Target, a bacterial DUF2383 domain-containing protein: MNQEAVTILNDLVETLKDGEKGFSVAAEDTKDATLKTLFSTYSQERAACARELQSLVTSLGGAPEQGGSVAGAAHRGWINLKAAVTGRDDAAILSECERGEDYAKSDYKKALDKTLPQEIRMVVERQYSAILKSHDRVKALRDQRKAASN

Starting design, a 93-residue minibinder: SLKEILDAYYIGRFNEILAEFRKYEKEVLNKDELAGLEELVQEFNDNVATGKLTVEQALQAFIRKSKRLFEENDSPIVKKFIASLEKLLAEMQ

The predicted pose of the binder on its target:
């Protein structure tokens, strides 16, 4: 019971750390002041979410995950961010952020489909709701940029 | 101490399972999976050497991360590698 919850939570921590780094990289390279602020905020929100789950892992007697995915993990969603930031293309950057957030959304959905202790479930549900909001915001900004460039 | 002897034993068992898998790794893993596996092996060794994790905790983390790394890999050899590690973990518990 606790070991399954620890595994689920640590997988989510890994995904959150990927998002923290992804949004941090995006924030550093965009020239749009509004996007820079938004990405920085999302990065810090992901870091805070990760710390919250790490505390839950510790309270369950587990060893909390500290970092993101290893290179080459096929499910990361941030895989093309380096190319997008090198080109300084905000539409491409937003597309990679949306893919990363879509992966996080899917990962949280899978976690909530499993049996979790109620207190842990409530935390994960709140974080999922925040990820849904950020995903939809990023997607809308991406779509707006694509429509304007056409 | 007994703990140090058991740790060395289980680290040895991990390395044997890994060495057997490495005979086939270039045939069953793509370039990204190979790079990821090397990172995971380095993380295992570092966590154990620094005492950051127990051997059991390091193996748990390695198995969890390997399953995510190889999530879309259908190779029976990869599945056998993971199963061998899970069996080793069960022996420690």
């Amino acid at each position: 019971m606790n070991q399954e919850a620890v595994t689920i939570l640590n997988d989510l921590v890994e995904t959150l750390k990927d998002g923290e780094k992804g949004f941090s990289v995006a924030a550093e390279d965009t020239k749009d002041a509004t996007l820079k602020t938004l990405f920085s905020t999302y990065s810090q929100e992901r870091a805070a979410c990760a710390r919250e789950l790490q505390s839950l892992v510790t309270s369950l007697g587990g060893a909390p995950e500290q970092g993101g995915s290893v290179a080459g993990a096929a499910h990361r969603g941030w895989i093309n961010l380096k190319a997008a930031v090198t080109g300084r293309d905000d539409a491409a950057i937003l597309s990679e952020c949306e893919r990363g957030e879509d992966y996080a959304k899917s990962d949280y959905k899978k976690a909530l489909d499993k049996t979790l202790p109620q207190e842990i479930r409530m935390v994960v549900e709140r974080q999922y709701s925040a990820i849904l909001k950020s995903h939809d915001r990023v997607k809308a900004l991406r779509d707006q940029r694509k429509a304007a460039s056409n | 101490s007994l703990k140090e002897i058991l740790d060395a034993y289980y680290i040895g068992r991990f390395n044997e399972i890994l060495a057997e898998f490495r005979k086939y790794e270039k045939e069953v893993l793509n370039k990204d999976e190979l790079a990821g596996l090397e990172e995971l092996v380095q993380e295992f060794n570092d966590n154990v050497a620094t005492g950051k994790l127990t051997v059991e905790q390091a193996l748990q983390a390695f198995i969890r991360k390997s399953k995510r790394l190889f999530e879309e890999n259908d190779s029976p050899i990869v599945k056998k590698f993971i199963a061998s590690l899970e069996k080793l973990l069960a022996e420690m518990q």

The site combines an acidic patch, formed by target Asp11, Glu14, Glu65 and Asp107, with a run of small nonpolar residues from target Val70 to Ala73. From helix 3 of the binder, Arg64, Lys65 and Arg68 form salt bridges with the patch, while Glu39 and Leu40 on helix 2 rest against target Val70. All structures and binding effects described here are computed rather than measured.

Step 1 evaluates Glu27→Lys + Ala49→Ser, and the predicted effect on binding is neutral. Binder positions 27 and 49, on helices 1 and 2, make no lasting contact with the target before or after mutation, which probably explains why even a charge reversal is tolerated. The starting design remains the reference, the best design so far.

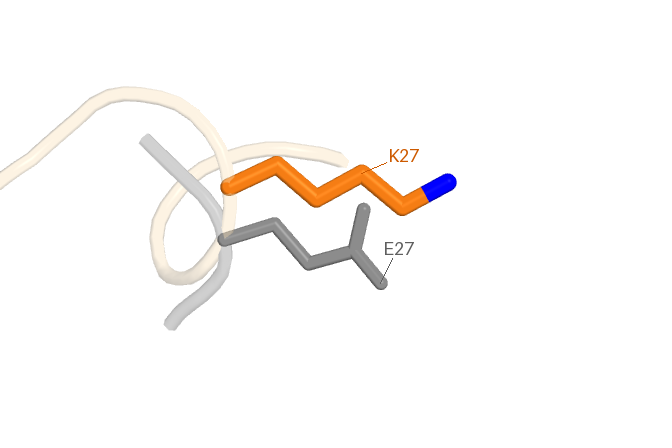
Glu27→Lys, with no target residue near enough to draw; close-ups show the old side chain in gray, the new one in orange and target residues in blue. Dashes in these pictures mark polar contacts in a single prediction; some don't hold up in repeat predictions, and the text doesn't count them.

In step 2, the Glu39→Arg + Leu40→Glu variant is predicted to bind far less tightly than the reference. Both original residues lie against target Val70, and Glu39 also hydrogen-bonds to the backbone of target Ala71. The variant cannot be placed reliably, so its contacts are unknown. A carboxylate beside a valine is a plausible liability, but the charge reversal at 39 may matter too.

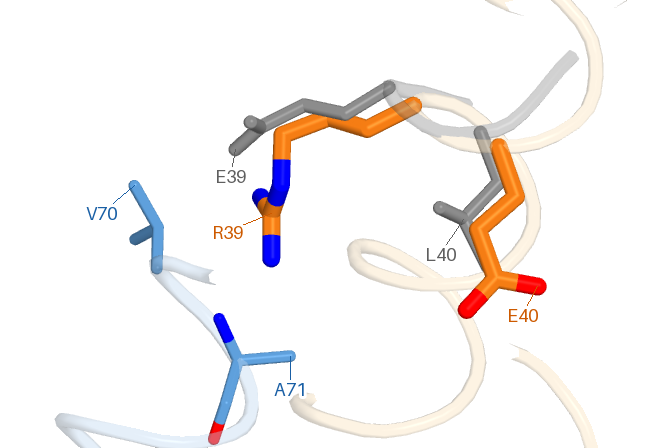
Glu39→Arg + Leu40→Glu beside target Val70 and Ala71.

Step 3, Lys52→Arg + Arg64→Met, is a large loss for predicted binding. Binder Lys52 sits in a loop with no steady partner. Arg64, however, lies along target Thr7, Asn10 and Asp11 and forms salt bridges with target Asp11, Glu14 and Glu65. No dependable arrangement emerges for the variant, most likely because neutral methionine cannot replace those bridges.

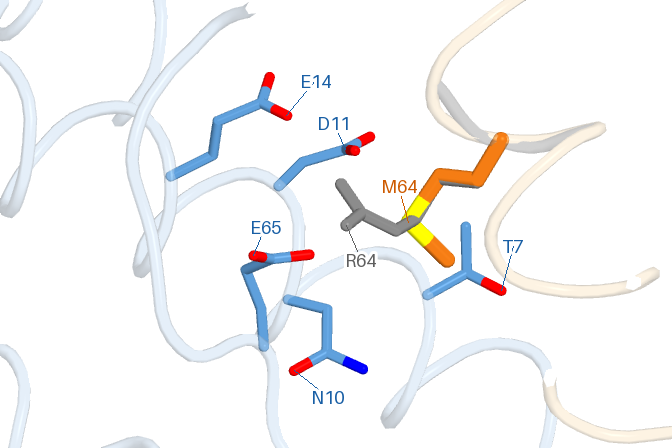
Arg64→Met, overlaid on the reference pose, with target Thr7, Asn10, Asp11, Glu14 and Glu65.

In step 4, the Ala8→Lys + Glu43→Met variant is modelled to bind the target better. Binder position 8 on helix 1 stays out of contact, and position 43 on helix 2 only grazes target Val70 with either side chain. Elsewhere, binder Lys65 gains a salt bridge with target Glu14. Methionine may suit the valine's surroundings better than a charge does, but the contacts at the mutated positions do not explain the gain. Both mutations enter the reference.

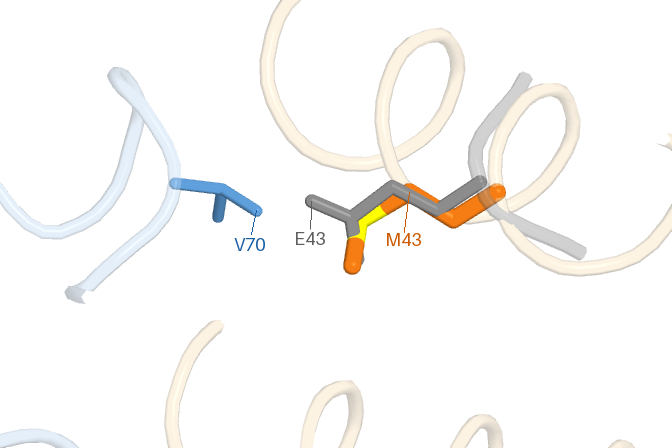
Glu43→Met near target Val70.

Set against this reference, the Gln60→Trp + Arg64→Ile variant of step 5 is a much weaker predicted binder. On helix 3, Gln60 merely brushes target Gln3, whereas Arg64 reaches into the acidic patch. The variant's placement is uncertain. Isoleucine, like methionine, removes the charge at 64, which suggests a shared cause, although the bulky tryptophan could contribute.

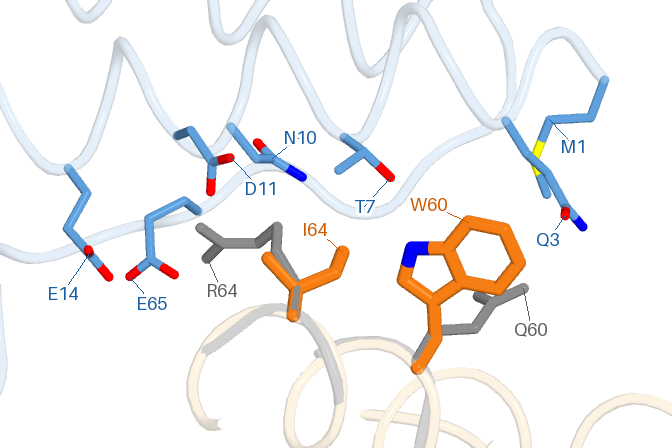
Gln60→Trp + Arg64→Ile, overlaid on the reference pose, with target residues including Gln3, Asp11, Glu14 and Glu65.

Step 6 modifies the binder through Lys65→Asp + Leu69→Tyr, and its computed affinity falls sharply. In the reference, binder Lys65 bridges target Glu14 and Glu65, and Leu69, a turn further along helix 3, covers target Gly72. With no trustworthy model of the new complex, the reasons are inferred: aspartate would face like charges, and tyrosine may be too large for a spot so near the target's backbone.

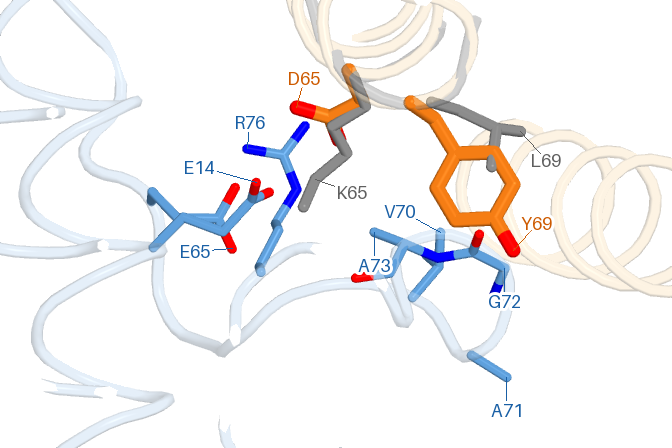
Lys65→Asp + Leu69→Tyr, overlaid on the reference pose, with target Glu14, Glu65, Val70 to Ala73 and Arg76.

Step 7 evaluates Leu40→Ile + Ala61→Arg, and the prediction is favorable. Ala61 on helix 3 has no steady contact, but the longer arginine hydrogen-bonds to the backbone of target Ala63 and Pro64, lies against target Glu65 and forms a salt bridge with it. Its guanidinium group suits a loop that offers both carbonyls and a carboxylate. On helix 2, Ile40 keeps leucine's contact with target Val70, and Met43 now settles against that valine too. Arginine seems the likelier source of the gain, though neither mutation is tested alone. Both are carried into the reference.

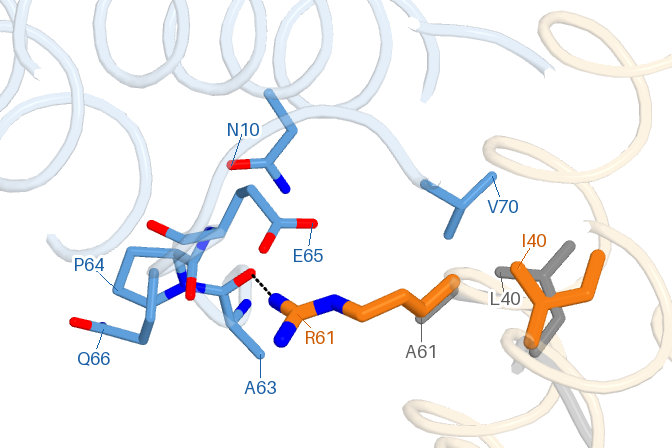
Leu40→Ile + Ala61→Arg with target Asn10, Ala63 to Gln66 and Val70.

In step 8, the Leu53→Met + Leu89→Ile variant is expected to bind less tightly than the new reference. Binder loop position 53 skims target Ala63 either way, and position 89 on helix 4 stays off the interface. Binder Arg61 no longer lies snugly against target Glu65, which hints at an indirect effect, but its origin is unclear.

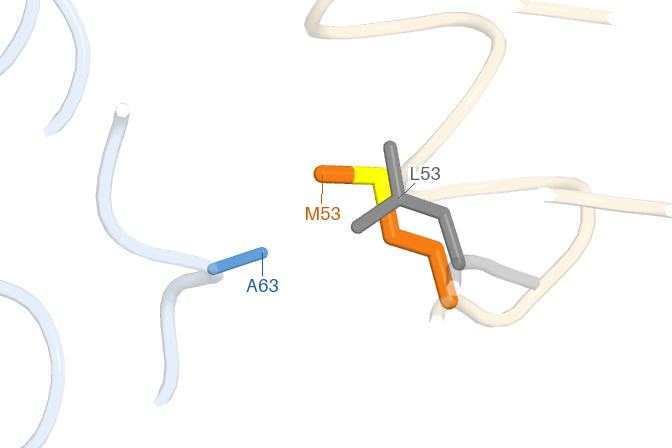
Leu53→Met near target Ala63.

Step 9, Leu53→Pro + Arg61→Met, is a heavy loss for modelled binding. Proline gives up a faint contact with target Ala63. Methionine at 61 only brushes target Ala63, Pro64 and Glu65, without arginine's hydrogen bonds or salt bridge. This suggests that position 61 needs a charged, hydrogen-bonding tip as well as length, though proline may also alter the binder's loop.

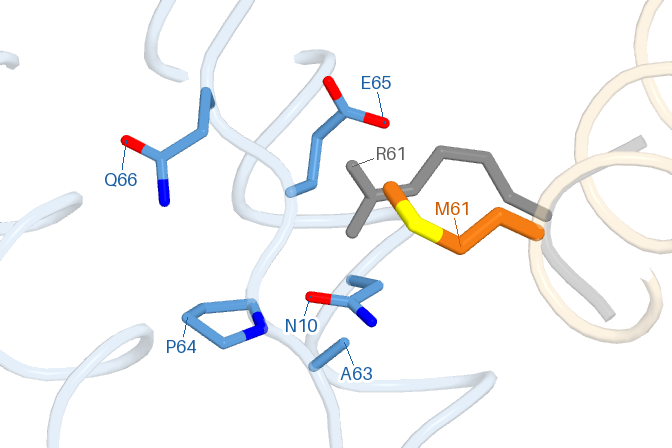
Arg61→Met with target Asn10 and Ala63 to Gln66.

In step 10, the Asp32→Asn + Leu89→Asp variant is predicted to bind about as well, and the reference stands. On helix 2, asparagine rests on target Gly72 just as the similarly shaped aspartate does, so the charge at 32 appears dispensable. Binder position 89 again has no target partner.

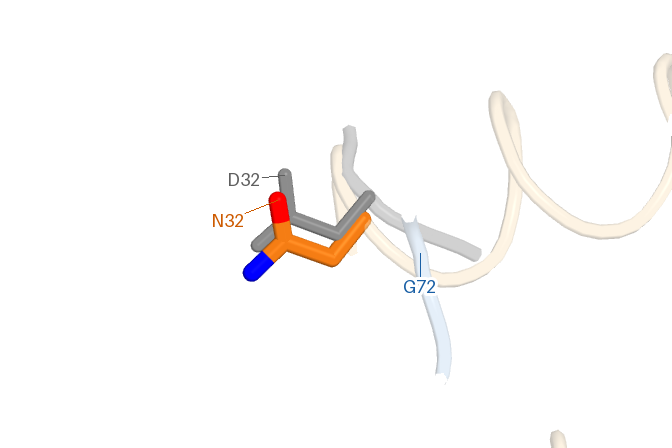
Asp32→Asn beside target Gly72.

The Gln57→Met + Lys65→Phe variant of step 11, set against the reference, is computed to be a far weaker binder. Gln57 on helix 3 originally leans on target Ala63, and Lys65 pairs with target Glu14 and Glu65. The variant finds no well-defined position on the target. Phenylalanine adds no negative charge, so losing the lysine's bridges may be damaging enough, but the mutation at 57 cannot be excluded.

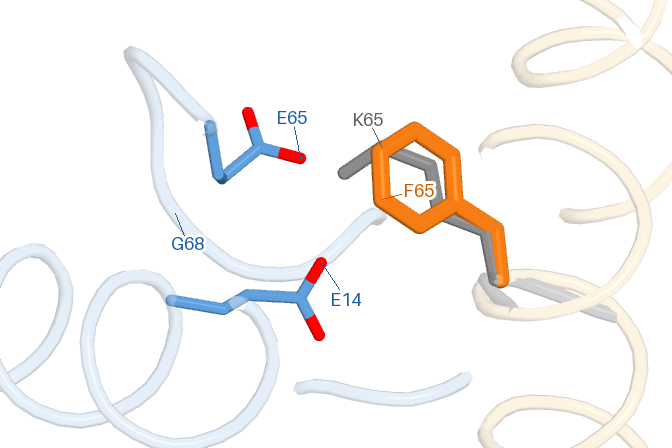
Lys65→Phe, overlaid on the reference pose, with target Glu14, Glu65 and Gly68.

Step 12 alters helix 3 through Arg61→Pro + Arg68→Lys, and predicted affinity drops steeply. Proline loses the contacts with the target's loop and may distort the binder's helix. Arg68 forms salt bridges with target Asp11, Glu14 and Asp107, a hydrogen bond to target Thr15 and another, through its own backbone, to target Arg76. Of these, lysine keeps only the bridges to Asp11 and Glu14, and it presses close to the like-charged Arg76. Binder Glu71 also loses its salt bridge with target Lys110. Lysine thus seems an incomplete substitute, although its share of the drop is unknown.

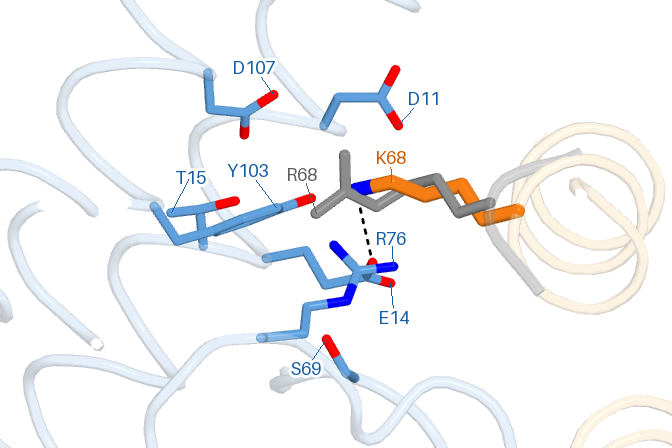
Arg68→Lys with target residues including Asp11, Glu14, Thr15, Arg76 and Asp107.

Step 13 evaluates Lys65→Glu + Leu69→Gln, and the computed call is strongly unfavorable. The variant's contacts cannot be read with confidence. Glutamate would presumably repel target Glu14 and Glu65, the lysine's former partners, while glutamine puts a polar amide where leucine covers target Gly72.

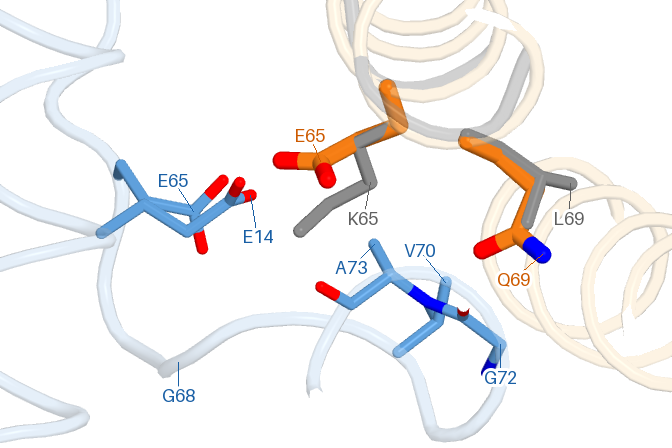
Lys65→Glu + Leu69→Gln, overlaid on the reference pose, with target residues including Glu14, Glu65, Gly72 and Ala73.

In step 14, the Ile40→Val + Arg64→Asn variant is modelled to bind much less tightly than the reference. Valine still meets target Val70, although binder Met43 loses its hold there. The short, neutral asparagine retains only the contact with target Thr7, and all of arginine's salt bridges disappear. As with methionine and isoleucine at 64, the missing charge is the likeliest cause.

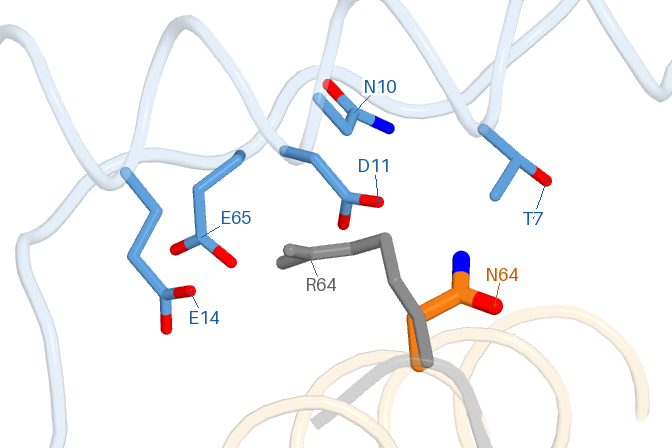
Arg64→Asn with target Thr7, Asn10, Asp11, Glu14 and Glu65.

Step 15, Lys65→Tyr + Glu72→Asp, is a large loss for expected binding. Binder Glu72, in a loop, scarcely reaches target His75 in the reference, and the variant yields no reliable complex. Suspicion falls mainly on tyrosine, which, like the other replacements for Lys65, cannot form salt bridges with target Glu14 and Glu65.

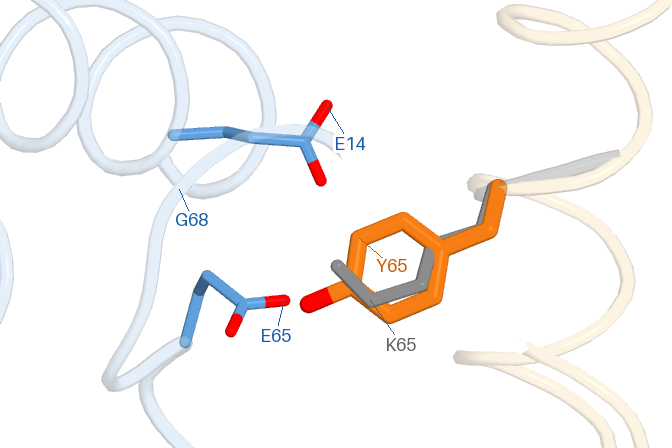
Lys65→Tyr, overlaid on the reference pose, with target Glu14, Glu65 and Gly68.

The best design overall carries Ala8→Lys + Leu40→Ile + Glu43→Met + Ala61→Arg and is predicted to bind far better than the start, with a confidently modelled interface.

Its sequence: SLKEILDKYYIGRFNEILAEFRKYEKEVLNKDELAGLEEIVQMFNDNVATGKLTVEQALQRFIRKSKRLFEENDSPIVKKFIASLEKLLAEMQ

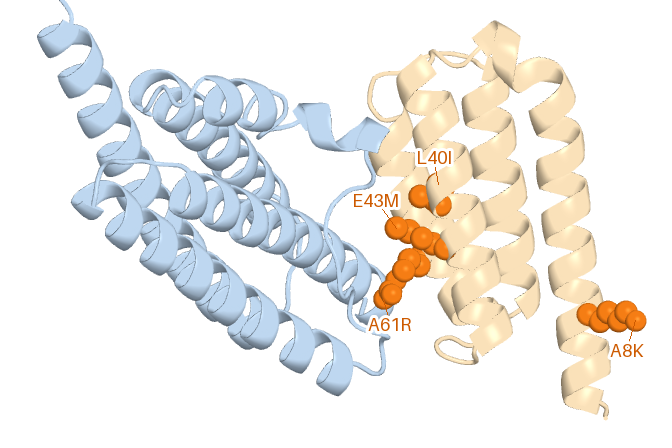
The whole final complex, with the target in pale blue, the binder in pale orange and the side chains that differ from the start as orange spheres.

For this target, the predictions favor a positively charged face on binder helix 3: Arg64, Lys65 and Arg68 against the acidic patch, and Arg61 reaching both the backbone and the carboxylate of the target's Ala63–Glu65 stretch. Next to it they favor nonpolar side chains, with binder Ile40 and Met43 on target Val70 and binder Leu69 on target Gly72. Binder Glu39 and Gln57 add contacts nearby, Glu71 pairs with target Arg76 and Lys110, and position 32 appears to accept aspartate or asparagine.

Because the mutations all come in pairs, these assignments are inferences, best supported at binder positions 64 and 65. The predictions argue against neutral residues at either, and against acidic ones at 65. More tentatively, they disfavor methionine or proline at 61, lysine at 68 and a carboxylate at 40.